Interviewer: The target is the PH domain-containing protein DDB_G0287875 from Dictyostelium discoideum.

Target sequence: SKGKSGWLLRKRPGRYDKLYSVSKADKYLRLYENEDTDNDPLYELSLENSIIELKQDLHLQLTLGNSERYIFTHESESEIVSWAQELQATMN

Starting nanobody sequence: AVQLQASGGGFVQPGGSLRLSCAASGFTFKTFLMGWFRQAPGKEREFVSNIDDAGRDIDYADSVKGRFTISRDNSKNTVYLQMNSLRAEDTATYYCARYEWWDDAFDIWGQGTQVTVSS

Designer: Every structure and binding effect here is predicted, not measured.

Interviewer: The first trial is Arg56→Ile in the binder's CDR2. The arginine lies against target Tyr43, forms a salt bridge with Glu68 and hydrogen-bonds to Tyr70. Is the variant predicted to bind more tightly than the starting design?

Designer: No, predicted binding is far weaker, and no reliable bound arrangement emerges. Isoleucine lacks arginine's reach, charge and hydrogen-bond donors, which probably accounts for the loss. The starting design remains the current lead.

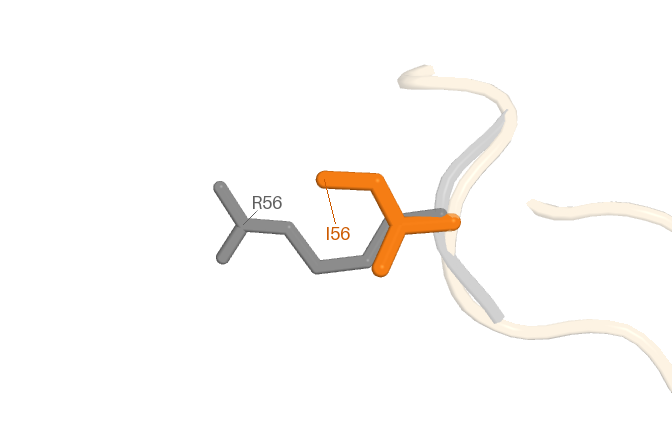
Arg56→Ile, with the old binder overlaid on the new pose, the old side chain gray and the new one orange; target residues, blue in close-ups, are too distant to appear here. The close-ups each come from a single predicted structure, whose polar contacts are dashed; only those that persist from model to model count as bonds in the text.

Interviewer: In CDR1, Phe32 only grazes target Arg69. If Phe32→Trp were the only difference from the current lead, would predicted binding remain the same?

Designer: Yes, about the same, so the edit is not kept. Trp32 makes no consistent target contact, though binder Trp101 now rests on target Pro13. The larger ring seems to add little at this edge of the interface.

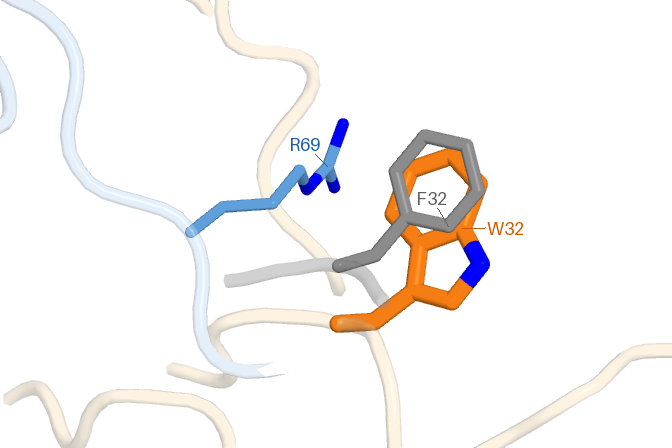
Phe32→Trp, shown with target Arg69.

Interviewer: Asn50 in CDR2 hydrogen-bonds to target Arg12. Suppose I say Asn50→Val would impair recognition. True?

Designer: True, predicted recognition is severely impaired, and the current lead stands. The variant has no dependable placement on the target. Valine's side chain cannot accept a hydrogen bond, so it may leave Arg12 facing a nonpolar surface.

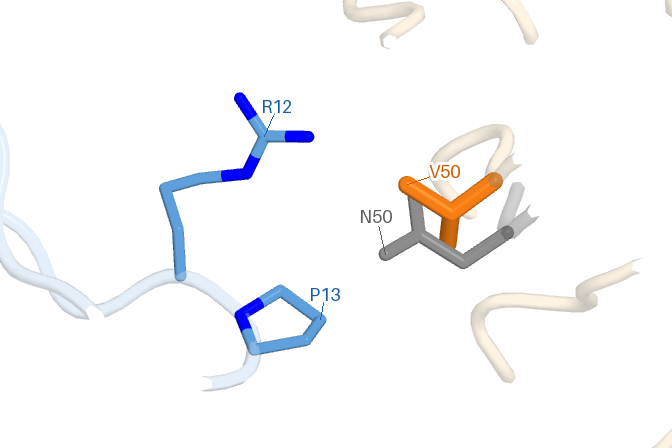
Asn50→Val, with target Arg12 and Pro13.

Interviewer: Back at binder Phe32, with its glancing contact to target Arg69, is the Phe32→Tyr variant expected to bind more tightly than the current lead?

Designer: Yes, it is predicted to bind more tightly, and it becomes the current lead. Tyr32 still only brushes Arg69. The hydroxyl makes the ring more polar, but the contacts do not explain why tyrosine helps where tryptophan does not.

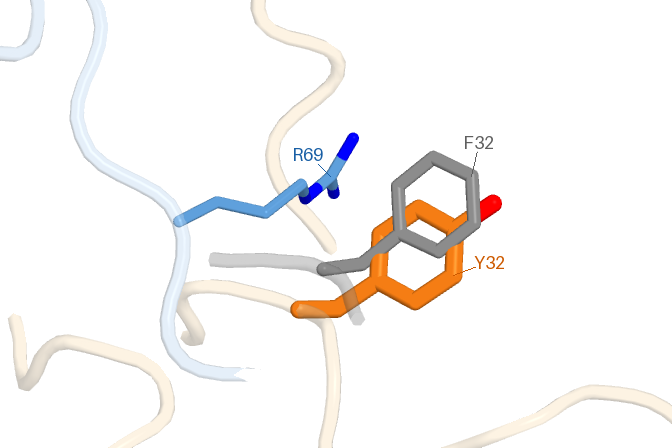
Phe32→Tyr, shown with target Arg69.

Interviewer: With Tyr32 carried forward, Asn50→Ser replaces the amide that hydrogen-bonds to target Arg12. If that were the only difference, would computed binding remain the same?

Designer: No, computed binding would fall sharply, so Asn50 stays. The modelled complex is too uncertain to give contacts. Serine is polar but shorter than asparagine. Together with valine, it suggests that this position needs both a hydrogen-bond acceptor and the length to bring it to Arg12.

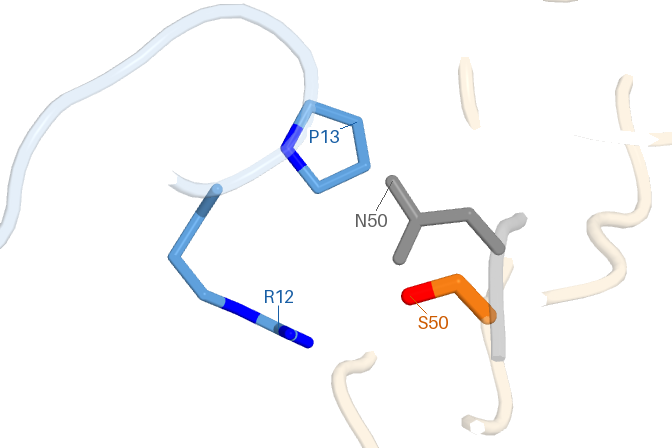
Asn50→Ser, with target Arg12 and Pro13.

Interviewer: Next is Leu33→Met + Arg56→Trp. Leu33 in CDR1 sits against target Pro13, while Arg56 engages target Tyr43, Glu68 and Tyr70. The pair would impair recognition: true?

Designer: True, predicted recognition is greatly impaired, and neither edit is kept. No convincing binding geometry appears. Losing arginine's charge and flexible reach would fit the isoleucine result, but the effect of methionine cannot be separated from that of tryptophan.

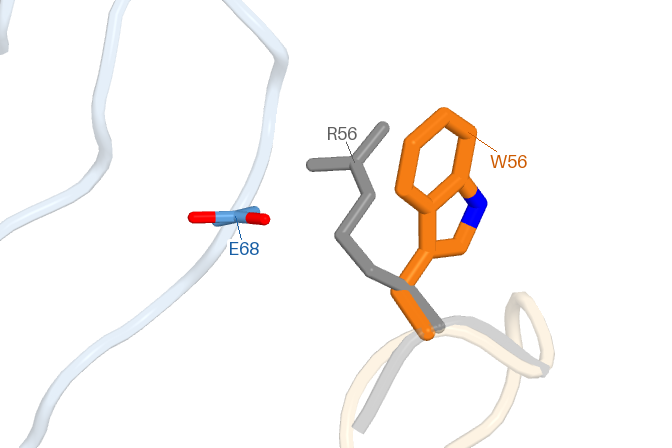
Arg56→Trp and target Glu68, with the old binder overlaid on the new pose.

Interviewer: Now take Thr31→Asp + Leu33→Val, both in CDR1. Thr31 hydrogen-bonds through its backbone to target Arg69, and Leu33 rests on target Pro13. Is this variant predicted to bind more tightly than the current lead?

Designer: Yes, predicted binding is tighter, and both edits are carried forward. Asp31 keeps the backbone bond, Val33 only skims Pro13, and binder Asp57 gains a backbone hydrogen bond to target Arg12. An acid may suit the basic surroundings, or the smaller valine may let neighbouring residues settle closer. Neither edit can be credited alone.

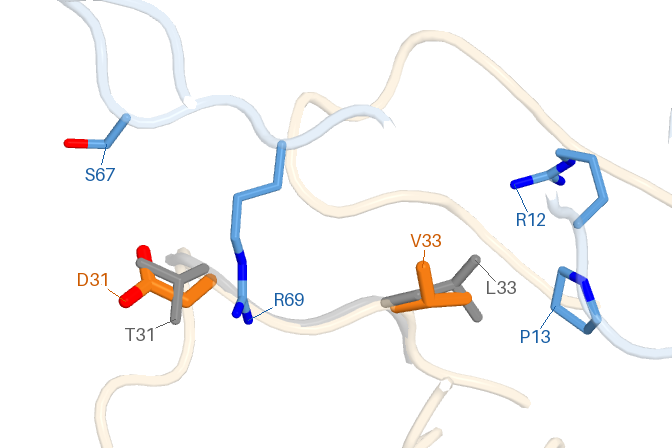
Thr31→Asp + Leu33→Val, with target Arg12, Pro13, Ser67 and Arg69.

Interviewer: Binder Asp31 now holds that backbone bond to target Arg69. If Asp31→Arg were the only change, would modelled binding remain the same?

Designer: No, modelled binding would decrease, so Asp31 stays. The backbone bond survives, and binder Lys30 and Val33 gain packing against target Ser67 and Pro13, respectively. Binder Trp101 trades target His59 for Lys11. However, Arg31 brings a positive charge close to Arg69, and that repulsion is the likely cost.

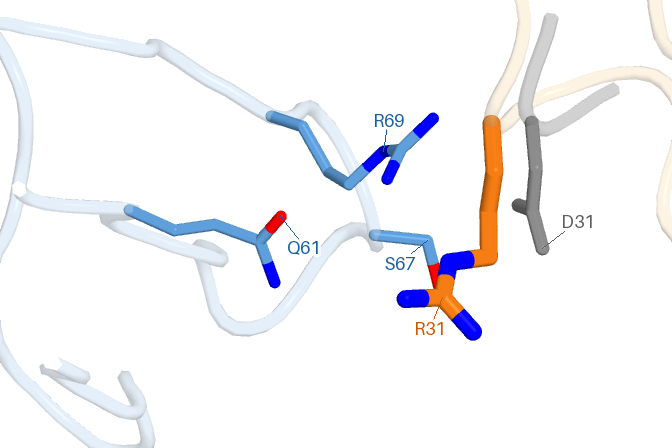
Asp31→Arg, with target Gln61, Ser67 and Arg69.

Interviewer: Asp57 in CDR2 forms a salt bridge with target Arg10, bonds through its backbone to Arg12, and both touches and hydrogen-bonds to Tyr43. Is it true that Asp57→Glu would impair recognition?

Designer: Yes, predicted recognition is much poorer, and the edit is dropped. The binder can no longer be placed with confidence. Glutamate keeps the charge but adds a methylene, so the site probably depends on exactly where the carboxylate sits.

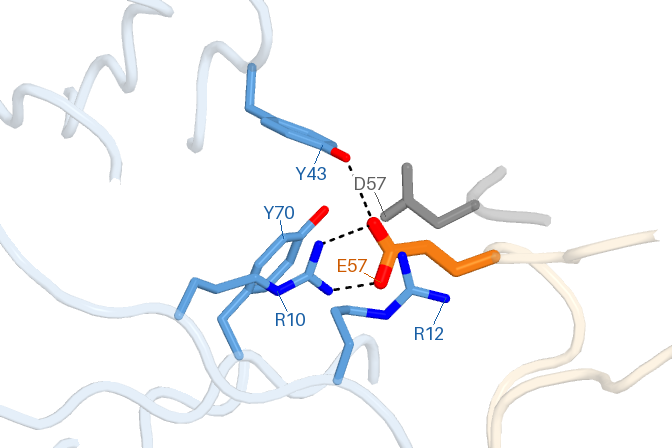
Asp57→Glu, with target Arg10, Arg12, Tyr43 and Tyr70.

Interviewer: Asp31→Gly removes the side chain from the residue whose backbone bonds to target Arg69. Is this variant computed to bind more tightly than the current lead?

Designer: No, predicted binding is essentially unchanged, and the current lead holds. Gly31 keeps the backbone bond. Binder Lys30 now lies against target Asn66 and Ser67 and hydrogen-bonds to the Asn66 backbone. The negative charge at position 31 thus appears dispensable, although the Lys30 contacts could be offsetting its loss.

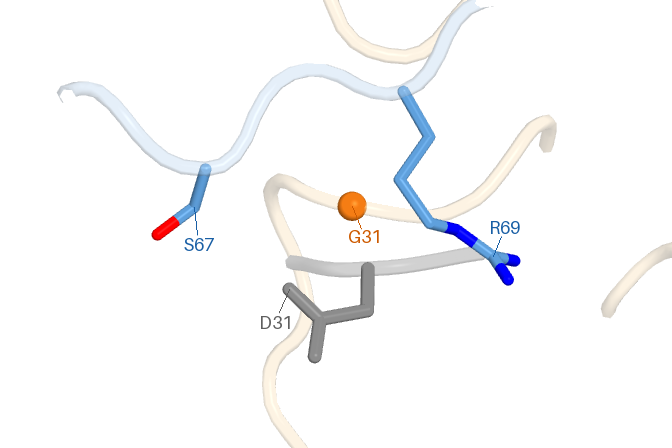
Asp31→Gly, with target Ser67 and Arg69.

Interviewer: At that same backbone contact with target Arg69, if Asp31→Ser were the only difference, would predicted binding remain the same?

Designer: No, it is predicted to increase, making this the current lead. Ser31 retains the backbone bond, nestles against Arg69 and adds a hydrogen bond to the backbone of target Ser67. Binder Lys30 and Val33 gain packing against target Ser67 and Pro13, while binder Asp53 takes over from Ala54 against target Glu68. A small hydroxyl side chain probably fits well here, offering a bond that glycine cannot, without arginine's repulsion.

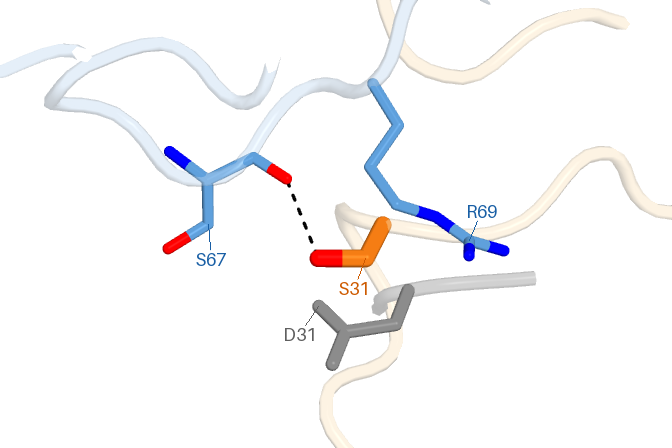
Asp31→Ser, with target Ser67 and Arg69.

Interviewer: Ala54 in CDR2 now makes only faint contact with target Glu68 and Tyr70. Ala54→Tyr would impair recognition: true?

Designer: True, recognition is predicted to suffer, so alanine stays. Tyr54 hydrogen-bonds to target Asn66 and lies against it and Glu68. Binder Arg56 also reaches target Leu42, touching it and bonding to its backbone. But binder Asp57 loses its backbone bond to target Arg12. The bulky ring may shift CDR2, gaining peripheral contacts at the expense of a more valuable one.

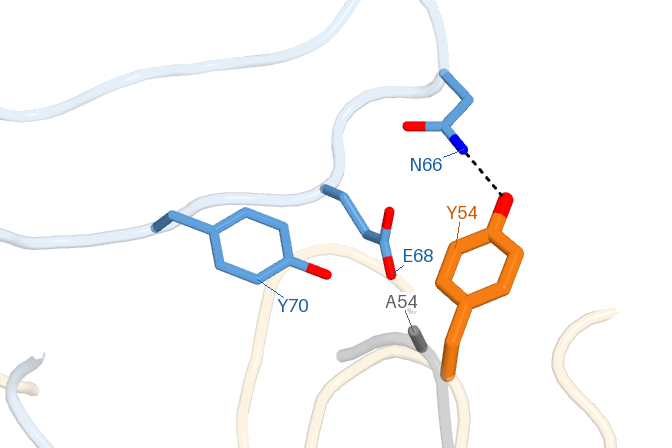
Ala54→Tyr, with target Asn66, Glu68 and Tyr70.

Interviewer: In CDR3, Asp104 sits against target Lys11, forms a salt bridge with it and hydrogen-bonds to the Gly14 backbone. Is the Asp104→Gln variant expected to bind more tightly than the current lead?

Designer: No, predicted binding is far weaker, and Asp104 is retained. There is no trustworthy complex to inspect. Neutral glutamine cannot form the salt bridge, and its extra length may also spoil the bond to Gly14.

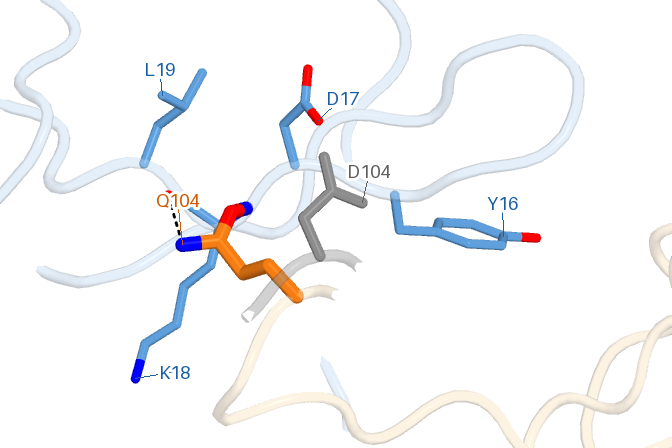
Asp104→Gln, with the old binder overlaid on the new pose and target Tyr16, Asp17, Lys18 and Leu19 drawn.

Interviewer: Trp102, also in CDR3, rests against target Lys55 and Gln56. If Trp102→Tyr were the only difference, would computed binding remain the same?

Designer: No, computed binding would increase, and the edit joins the current lead. Tyr102 hydrogen-bonds to Lys55. In CDR2, Asp52 replaces Asp57 as the hydrogen-bond partner of target Tyr43, while Asp57 gains packing and a salt bridge with target Arg12. The hydroxyl may suit lysine better than the larger indole does, though the CDR2 rearrangement could also contribute.

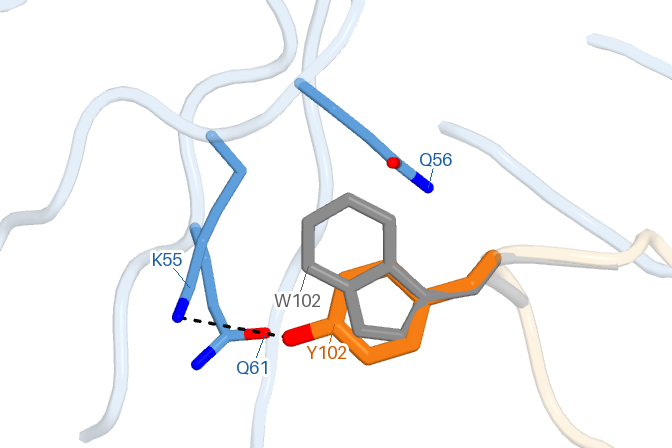
Trp102→Tyr, with target Lys55, Gln56 and Gln61.

Interviewer: Which design ranks highest overall?

Designer: The one carrying Thr31→Ser + Phe32→Tyr + Leu33→Val + Trp102→Tyr. It is predicted to bind far better than the starting design, and its interface is modelled with confidence.

Its sequence is: AVQLQASGGGFVQPGGSLRLSCAASGFTFKSYVMGWFRQAPGKEREFVSNIDDAGRDIDYADSVKGRFTISRDNSKNTVYLQMNSLRAEDTATYYCARYEWYDDAFDIWGQGTQVTVSS

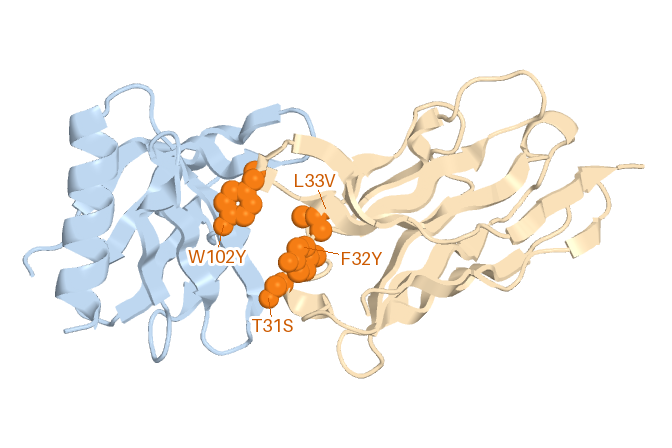
The whole final complex, with the target pale blue, the binder pale orange and side chains that differ from the start as orange spheres.

Interviewer: What does this target want from a binder?

Designer: The predictions favor short acids facing the target's basic stretch of Arg10, Lys11, Arg12 and Arg15. Binder Asp52, Asp57 and Asp59 pair with the arginines, Asp104 pairs with the lysine, and the Asn50 amide bonds to Arg12. They also favor keeping binder Arg56, although in the final model it simply lies against target Tyr43.

Around these polar contacts, binder Val33, Tyr99 and Phe106 supply nonpolar surface for target Pro13, and binder Trp101 covers target Lys55, His59 and Ile71. The case for Asp52, Asp59, Tyr99, Trp101 and Phe106 rests on modelled contacts alone. Among the variants compared, the predictions prefer a small hydroxyl side chain at binder position 31 and tyrosine at 32 and 102.

They argue against a positive charge at 31, a bulky ring at 54, valine or serine at 50, a longer acid at 57 and glutamine at 104. Side-chain length appears to matter alongside charge, and added contacts need not improve predicted binding if they displace existing ones.